# Nanobody variants against bacterial shikimate kinase

Target, bacterial shikimate kinase: MANLIVVCGPQAVGKMTVAESLRDKLKYNMMMNHDSIEVSDKIFGFNTPAQREFNSIFRINAFELAVKYNVDLIFTYVAALEMKEEIDYLKSLEVQFTTSGGNFYFIELSADLDTRLKRNLTPHRMKRKASKKDTKWSEENLLKDMQCHKLNTEDGEILFKNHLKIDNTNLYPDEVADIVIEKYKLTANQKEEKEYRYGVW

Starting nanobody (VHH), numbered sequentially along the chain: QLQLVESGGGLVQPGGSLRLSCEASGSGARLGDVAWYRQAPGKQRELVAWITLMGRTLYADSVKGRFTISRDNAKNTVYLQMNSLRPEDTAIYYCAAISVNSPFGGMHWGKGTPVTVSS

The predicted pose of the binder on its target:
């Protein structure tokens, strides 16, 4: 059965680095919400109706195949939590994985704004997200999203059966991952290296 | 925006059958995953059946073997065939679908169609 771990929170909160730590410790696979954008941009052009549909179909099919083939998956997502449609989307993932016999874990990260602004400028983040190399533009987007959207739940607000909220202001990514693993008693996969047959062409 | 309209509900005797339809419309009304949910009075909304974009189906244990979900993409419609109906199937039935043409995704709901199974 397949598990899904969703790592959610505002920009620069450390979603990617926490997700990478979980992936490495658990031997899970990982998907970011933007993984399909480079391919679809080349095919359909940026922000066209066809690109948006491709990215949605890509994500939908990835979750379906993860369930079908028992692939444990970590997914990073920035959610606009005031929007019912976004909450319902995340609940559909909970339903999809749990109805198929797996588990769903919602890991909500938060950190002080000052810490997030410093993390927004780290080389790791800028290396992995080329659009973040304009530091002023990137900082303006981070602040704008906070003004426009609810990016964290309020105290006492529980949306999912397995909903863990972590303020990581003073934690390293590996410490956050360890908290998650201990809370839910997660065990690492026994991954054997797959034999790969190359085609003759 | 994706809009969903359910139809086919009504009053039926135990052992009877109903066929629910969920028709999608709106700009670029292309369905991703589609589900039927139901809510009986005083109870939480629960999953009944789910059909993925690729056609894989999932059912709640309480309806397995009695209900069948299907889709007709040419008509932009999803169906729920409900056979061997029981009084405990009485509920408002809701269609929900994931939109494939929104930049942010999201799940959209119809207004519901009531089903009553009673002598």
């Amino acid at each position: 059965m397949a598990n899904l771990i969703v790592v959610c929170g505002p920009q620069a909160v450390g979603k990617m680095t926490v997700a990478e730590s979980l992936r490495d410790k658990l031997k899970y696979n990982m998907m970011m919400n933007h993984d399909s954008i480079e391919v679809s941009d080349k095919i359909f052009g940026f922000n066209t109706p066809a690109q948006r549909e491709f990215n949605s179909i890509f994500r939908i099919n990835a979750f379906e195949l993860a369930v079908k083939y028992n692939v444990d998956l970590i997914f990073t997502y920035v959610a606009a939590l005031e929007m019912k449609e976004e909450i319902d989307y995340l609940k559909s993932l909970e339903v999809q994985f749990t109805t198929s016999g797996g588990n769903f874990y919602f890991i909500e990260l938060s950190a002080d704004l000052d810490t997030r602004l410093k993390r927004n400028l780290t080389p790791h983040r800028m290396k992995r997200k080329a659009s973040k190399k304009d530091t002023k533009w990137s900082e303006e987007n981070l602040l704008k999203d906070m003004q426009c959207h609810k990016l964290n739940t309020e105290d006492g607000e529980i949306l999912f059966k397995n909903h863990l909220k972590i303020d990581n202001t003073n934690l390293y990514p590996d410490e956050v991952a360890d908290i998650v693993i201990e809370k839910y008693k997660l065990t690492a996969n026994q991954k054997e290296e797959k034999e790969y047959r190359y085609g003759v062409w | 925006q994706l809009q969903l309209v359910e139809s086919g509900g009504g009053l039926v005797q135990p052992g009877g059958s109903l066929r629910l339809s969920c028709e999608a419309s709106g700009s670029g009304a292309r369905l991703g995953d589609v589900a039927w949910y139901r809510q009986a009075p005083g109870k939480q909304r629960e999953l009944v059946a789910w059909i993925t974009l690729m056609g894989r189906t999932l059912y709640a244990d309480s309806v397995k073997g009695r209900f069948t979900i299907s889709r007709d993409n040419a008509k932009n419609t999803v169906y729920l065939q409900m056979n061997s109906l029981r009084p405990e199937d009485t509920a408002i039935y809701y269609c929900a679908a994931i939109s494939v043409n929104s930049p942010f995704g999201g799940m959209h709901w119809g207004k519901g169609t009531p089903v009553t199974v009673s002598s």

All structures and binding outcomes described here were predicted computationally, not measured.

## 1. Trp50→Asn, Leu53→His and Val100→Arg

The nanobody carrying Trp50→Asn and Leu53→His in CDR2, with Val100→Arg in CDR3, ranked worse than the starting design. Trp50 had rested against target Ser92, Leu53 against target Ile57, and Val100 against target Glu53 and Ile57. The variant could not be placed reliably. Making these hydrophobic positions polar probably cost packing, though no single mutation could be blamed.

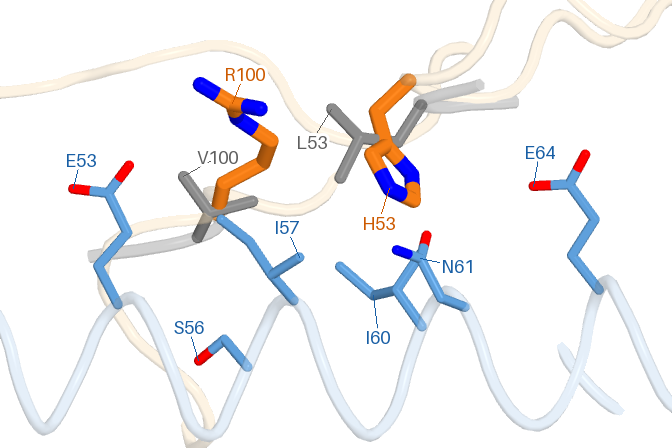
Val100→Arg and Leu53→His overlaid on the earlier pose, with old side chains gray, new ones orange, and target residues including Glu53 and Ile57 blue. Here and below, any dashes link polar atoms that lie close in one sampled model; a bond that most other predictions lack is treated as absent in the text.

## 2. Thr52→Asp

Thr52→Asp in CDR2 reduced predicted binding, so the starting design stayed. The threonine had packed against target Glu64 and hydrogen-bonded to it. Although the variant's pose was uncertain, aspartate would be expected to replace that bond with repulsion between negative charges.

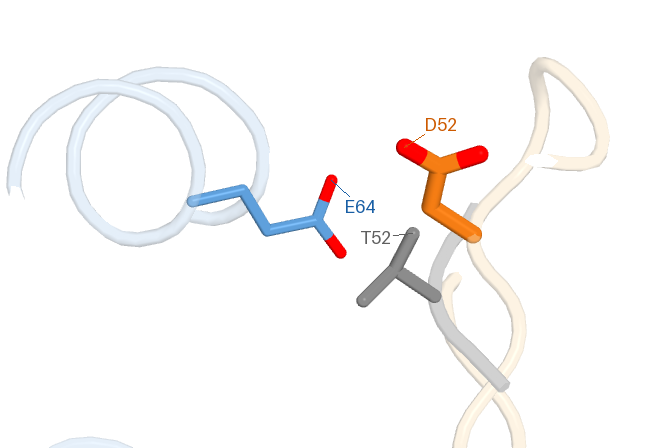
Thr52→Asp beside target Glu64.

## 3. Met107→His

With Met107→His in CDR3, the design ranked worse than the start. Methionine had lain against target Asp88 and Ser92, its backbone hydrogen-bonded to that of target Glu85. No dependable pose emerged for histidine, whose stiffer, more polar ring may fit this helical surface less readily.

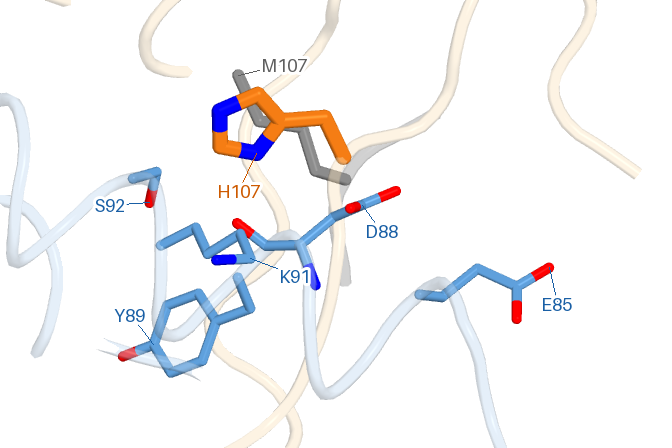
Met107→His overlaid on the earlier pose, near target Glu85, Asp88 and Ser92.

## 4. Val100→Leu

Val100→Leu in CDR3 improved predicted binding and gave the best design so far. Leucine kept valine's contacts with target Glu53 and Ile57, and added both packing and a backbone hydrogen bond to target Ser56. Its extra reach likely seated the loop better along that helix.

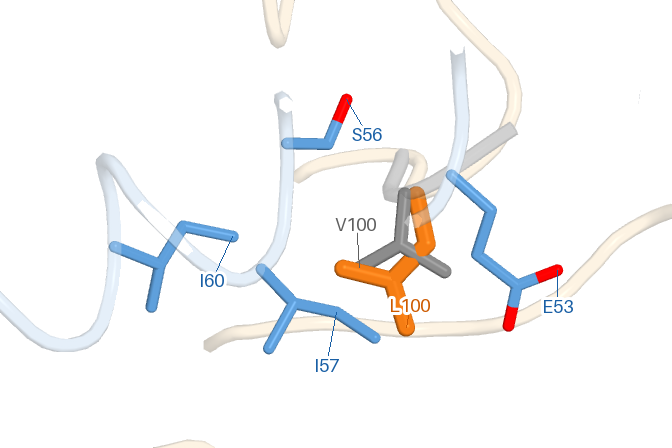
Val100→Leu with target Glu53, Ser56, Ile57 and Ile60.

## 5. Ile98→Met

Predicted binding was essentially unchanged by Ile98→Met in CDR3, and isoleucine was retained. In the best design so far, Ile98 leaned on target Tyr89; methionine reached target Ile60 as well. Elsewhere, binder Arg30 and Arg56 gained packing, while binder Phe104 shifted from target Tyr77 to Met83. The added contacts brought no evident benefit.

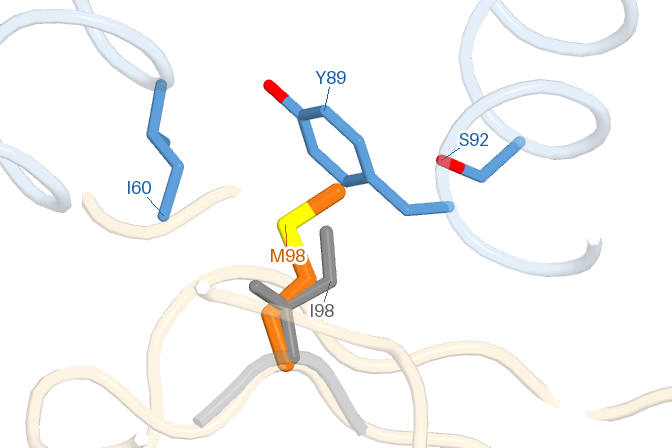
Ile98→Met with target Ile60, Tyr89 and Ser92.

## 6. Pro103→Trp

The CDR3 variant Pro103→Trp ranked about the same and was not carried forward. Proline had only grazed target Arg59, whereas tryptophan spread across target Ile37, Phe46, Asn47, Gln51 and Arg52. The contacts did not explain why this broader footprint failed to help.

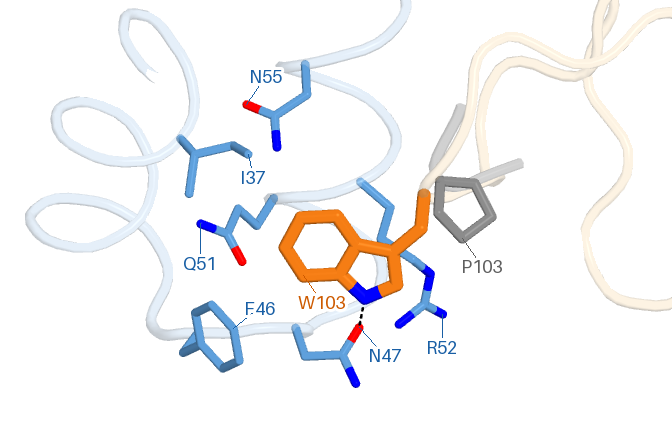
Pro103→Trp among target Ile37, Phe46, Asn47, Gln51 and Arg52.

## 7. Gly32→Val

Gly32→Val in CDR1 sharply reduced predicted binding and was dropped. Glycine had lightly touched target Ile60, and the variant had no reliable pose. A branched side chain may have crowded the interface, or the loop may need backbone angles that valine adopts poorly.

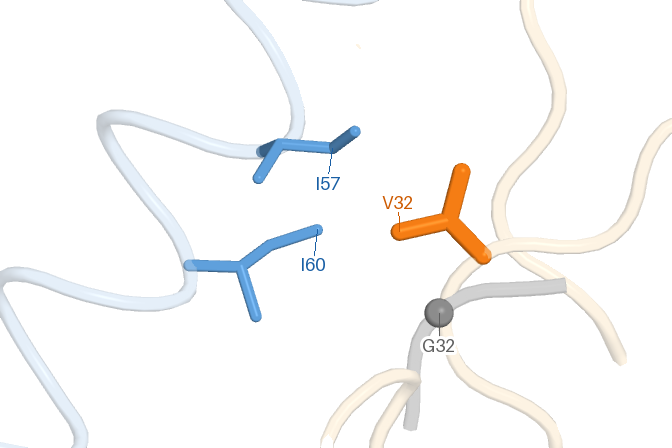
Gly32→Val near target Ile57 and Ile60.

## 8. Met54→Asp and Gly105→Trp

Combining Met54→Asp in CDR2 with Gly105→Trp in CDR3 ranked far worse, and neither was kept. Met54 had covered target Asn61, Glu64 and Leu65, while Gly105 had skimmed target Ser56, Arg59 and Tyr89. The new arrangement was uncertain. Either an acid beside target Glu64 or a bulky ring in glycine's place could have been responsible.

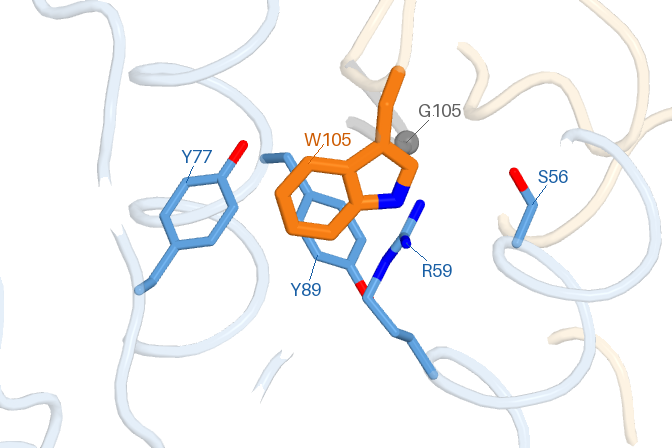
Gly105→Trp with target Ser56, Arg59, Tyr77 and Tyr89.

## 9. Leu58→Ile and Phe104→Arg

The variant with Leu58→Ile in CDR2 and Phe104→Arg in CDR3 ranked better, becoming the best design so far. Where Phe104 had packed against target Tyr77, arginine formed a salt bridge with target Glu86 and a hydrogen bond to the backbone of target Val78. Ile58 met target Thr99 more lightly than leucine had, and binder Ser102 lost its backbone hydrogen bond to target Ser56. Arginine's polar contacts offered a plausible explanation, but neither mutation was tried alone.

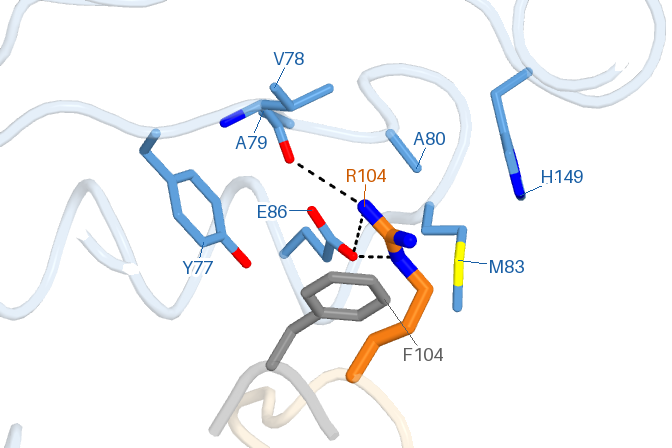
Phe104→Arg with target Tyr77, Val78, Met83 and Glu86.

## 10. Gly105→Pro

Predicted binding improved with Gly105→Pro in CDR3, which was carried forward. Glycine had made only glancing contact with target Arg59, but the proline ring nestled against target Arg59, Tyr77 and Tyr89. Binder Asn101 also gained a backbone hydrogen bond to target Arg52, and binder His108 settled against target Glu85. Proline probably filled a small space while stiffening the loop in a suitable shape.

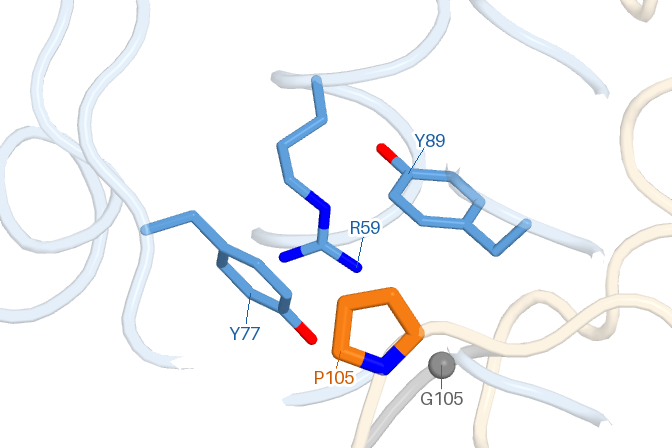
Gly105→Pro with target Arg59, Tyr77 and Tyr89.

## 11. Arg104→Ile and Pro105→Leu

Together, Arg104→Ile and Pro105→Leu in CDR3 greatly reduced predicted binding and were discarded. Ile104 touched target Met83 but lacked arginine's bonds to target Glu86 and Val78. Leu105 kept proline's packing partners, yet binder Asn101 and His108 lost their recently gained contacts. The drop could reflect the missing polar bonds, a looser loop, or both.

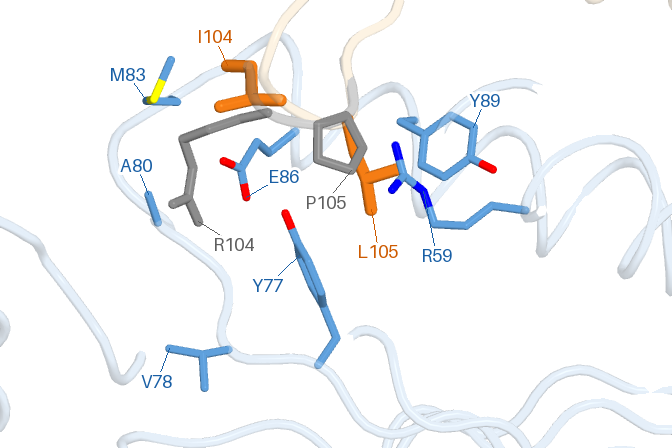
Arg104→Ile and Pro105→Leu with target Arg59, Tyr77, Met83, Glu86 and Tyr89.

## 12. Ile58→Tyr, Ser102→Leu and Gly106→Ala

Ile58→Tyr in CDR2, joined by Ser102→Leu and Gly106→Ala in CDR3, ranked better, and all three entered the best design so far. Tyr58 lay against target Thr99 as isoleucine had, and Leu102, like serine, scarcely reached the target. Ala106 turned a faint contact with target Glu85 into packing. Meanwhile, binder Trp50 exchanged its contacts with target Ser92 and Val95 for a hydrogen bond to Thr99. The gain could not be assigned to any one mutation.

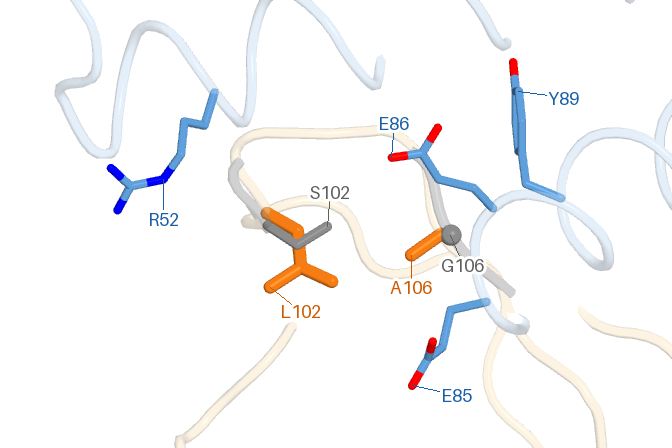
Gly106→Ala and Ser102→Leu with target Arg52, Glu85, Glu86 and Tyr89.

## 13. Ile98→Pro, Leu100→Ser and Asn101→Ile

Predicted binding fell steeply with Ile98→Pro, Leu100→Ser and Asn101→Ile in CDR3, so none was retained. Ile98 had contacted target Tyr89, Leu100 had packed against and hydrogen-bonded to target Ser56, and Asn101 had made a backbone hydrogen bond to target Arg52. Without a trustworthy pose, lost hydrophobic packing and backbone distortion by proline remained only possible causes.

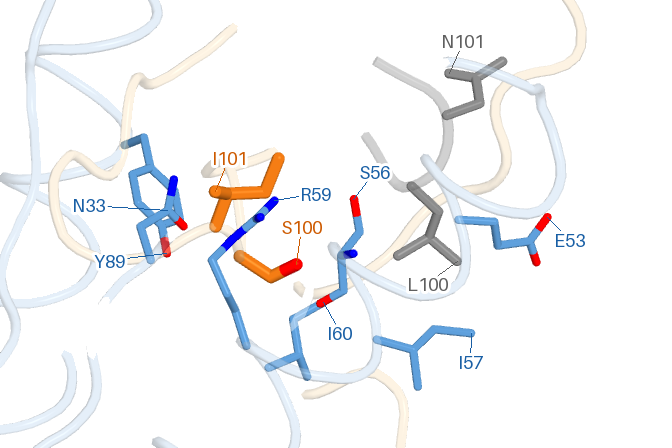
Asn101→Ile and Leu100→Ser overlaid on the earlier pose, near target Glu53, Ser56 and Ile57.

## 14. Ile98→Asp

Ile98→Asp alone ranked far worse and was rejected. This CDR3 isoleucine had sat against target Tyr89, and the variant could not be positioned with confidence. Since methionine had been tolerated, the site appeared to need hydrophobic character more than an exact shape. Removing a charged group from water without giving it a partner is generally costly.

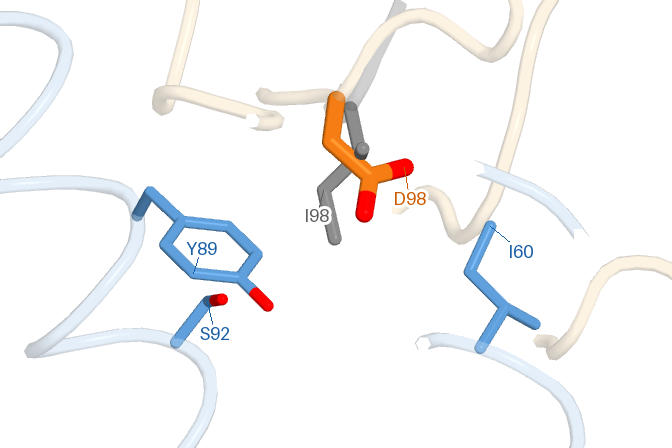
Ile98→Asp overlaid on the earlier pose, near target Ile60, Tyr89 and Ser92.

## 15. His108→Lys

His108→Lys in CDR3 left predicted binding about the same, and histidine stayed. It had only brushed target Glu85, whereas lysine packed against that residue and formed a salt bridge. Competition from water and the cost of ordering a flexible side chain may have offset the attraction.

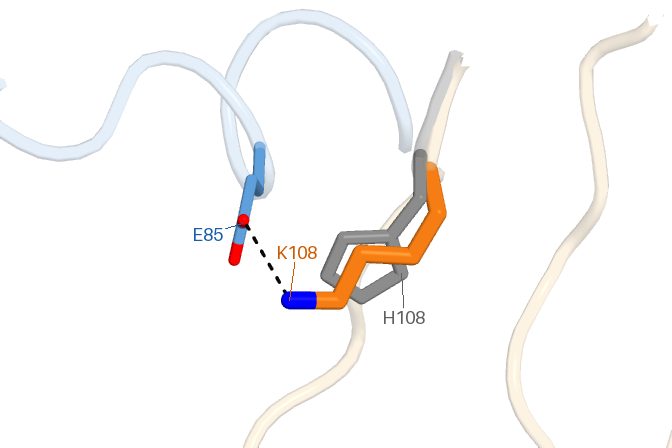
His108→Lys beside target Glu85.

## 16. Ile98→Phe, Leu102→Phe and Pro103→Asn

The CDR3 combination of Ile98→Phe, Leu102→Phe and Pro103→Asn ranked far worse and was set aside. Position 98 now reached target Ile60 as well as Tyr89, Phe102 gained a backbone hydrogen bond to target Ser56, and Asn103 hydrogen-bonded to target Asn47 while preserving contact with Arg52. However, binder Trp50 lost its bond to target Thr99, and binder Arg56 its packing against target Glu64. Local gains may have come at CDR2's expense, though the responsible mutation was unclear.

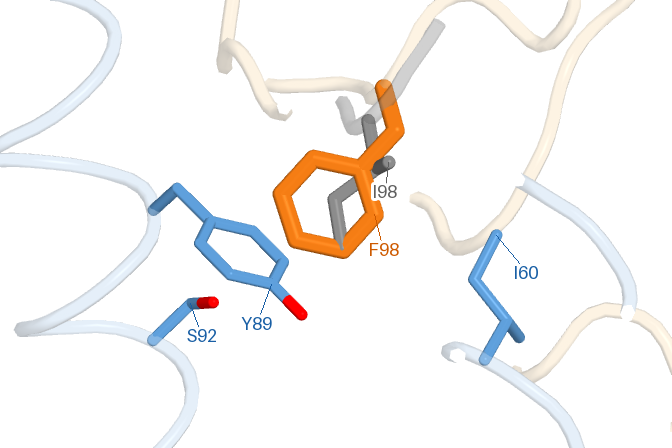
Ile98→Phe with target Ile60, Tyr89 and Ser92.

## 17. Leu53→Thr and Asn101→Tyr

Pairing Leu53→Thr in CDR2 with Asn101→Tyr in CDR3 strongly reduced predicted binding, and neither was adopted. Position 53 left target Ile57 to touch target Ile60 and hydrogen-bond to Asn61. Tyr101 kept the backbone bond to target Arg52 and added packing against Glu53. Among other shifts, binder Trp50 lost its bond to target Thr99, and binder Met107 its contact with target Ser92. These exchanges did not clearly account for so large a drop.

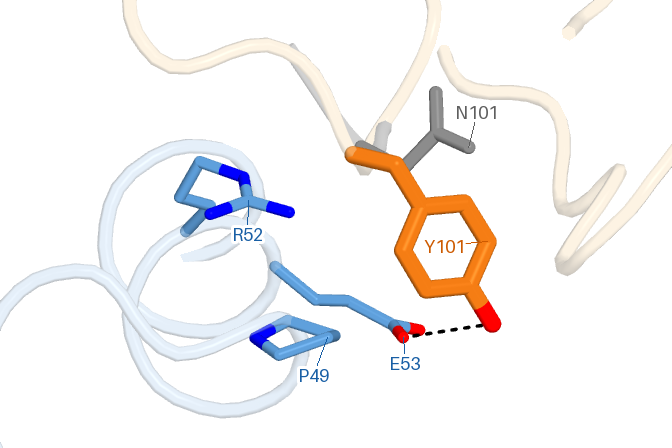
Asn101→Tyr with target Pro49, Arg52 and Glu53.

## The resulting design and the target's preferences

Variant 12 was the best overall, ranking far better than the start with a confidently predicted interface. Relative to the start, it carried Leu58→Tyr, Val100→Leu, Ser102→Leu, Phe104→Arg, Gly105→Pro and Gly106→Ala.

Final nanobody: QLQLVESGGGLVQPGGSLRLSCEASGSGARLGDVAWYRQAPGKQRELVAWITLMGRTYYADSVKGRFTISRDNAKNTVYLQMNSLRPEDTAIYYCAAISLNLPRPAMHWGKGTPVTVSS

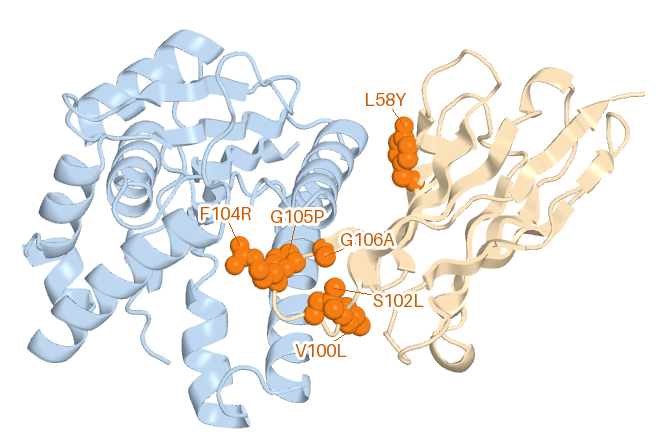
The final complex, with the target pale blue, the binder pale orange, and side chains that differ from the start as orange spheres.

The predictions favored a CDR3 fitted closely to the target's helices, with a nonpolar chain at 98 against target Tyr89, leucine at 100 against target Ser56, proline at 105 among target Arg59, Tyr77 and Tyr89, and methionine at 107 along target Asp88 and Ser92. In CDR2, they preferred threonine at 52, hydrogen-bonded to target Glu64. Support came only from combined mutations for arginine at 104 facing target Glu86, for binder Tyr58, Leu102 and Ala106, and for keeping binder positions 50, 53 and 54 hydrophobic.

The predictions disfavored aspartate at binder positions 52 and 98, valine in place of Gly32, and histidine at 107. Extra contacts at 98, 103 or 108 earned nothing by themselves. Predicted binding was best served by side chains matched to the local space and charge, with both CDR2 and CDR3 remaining engaged.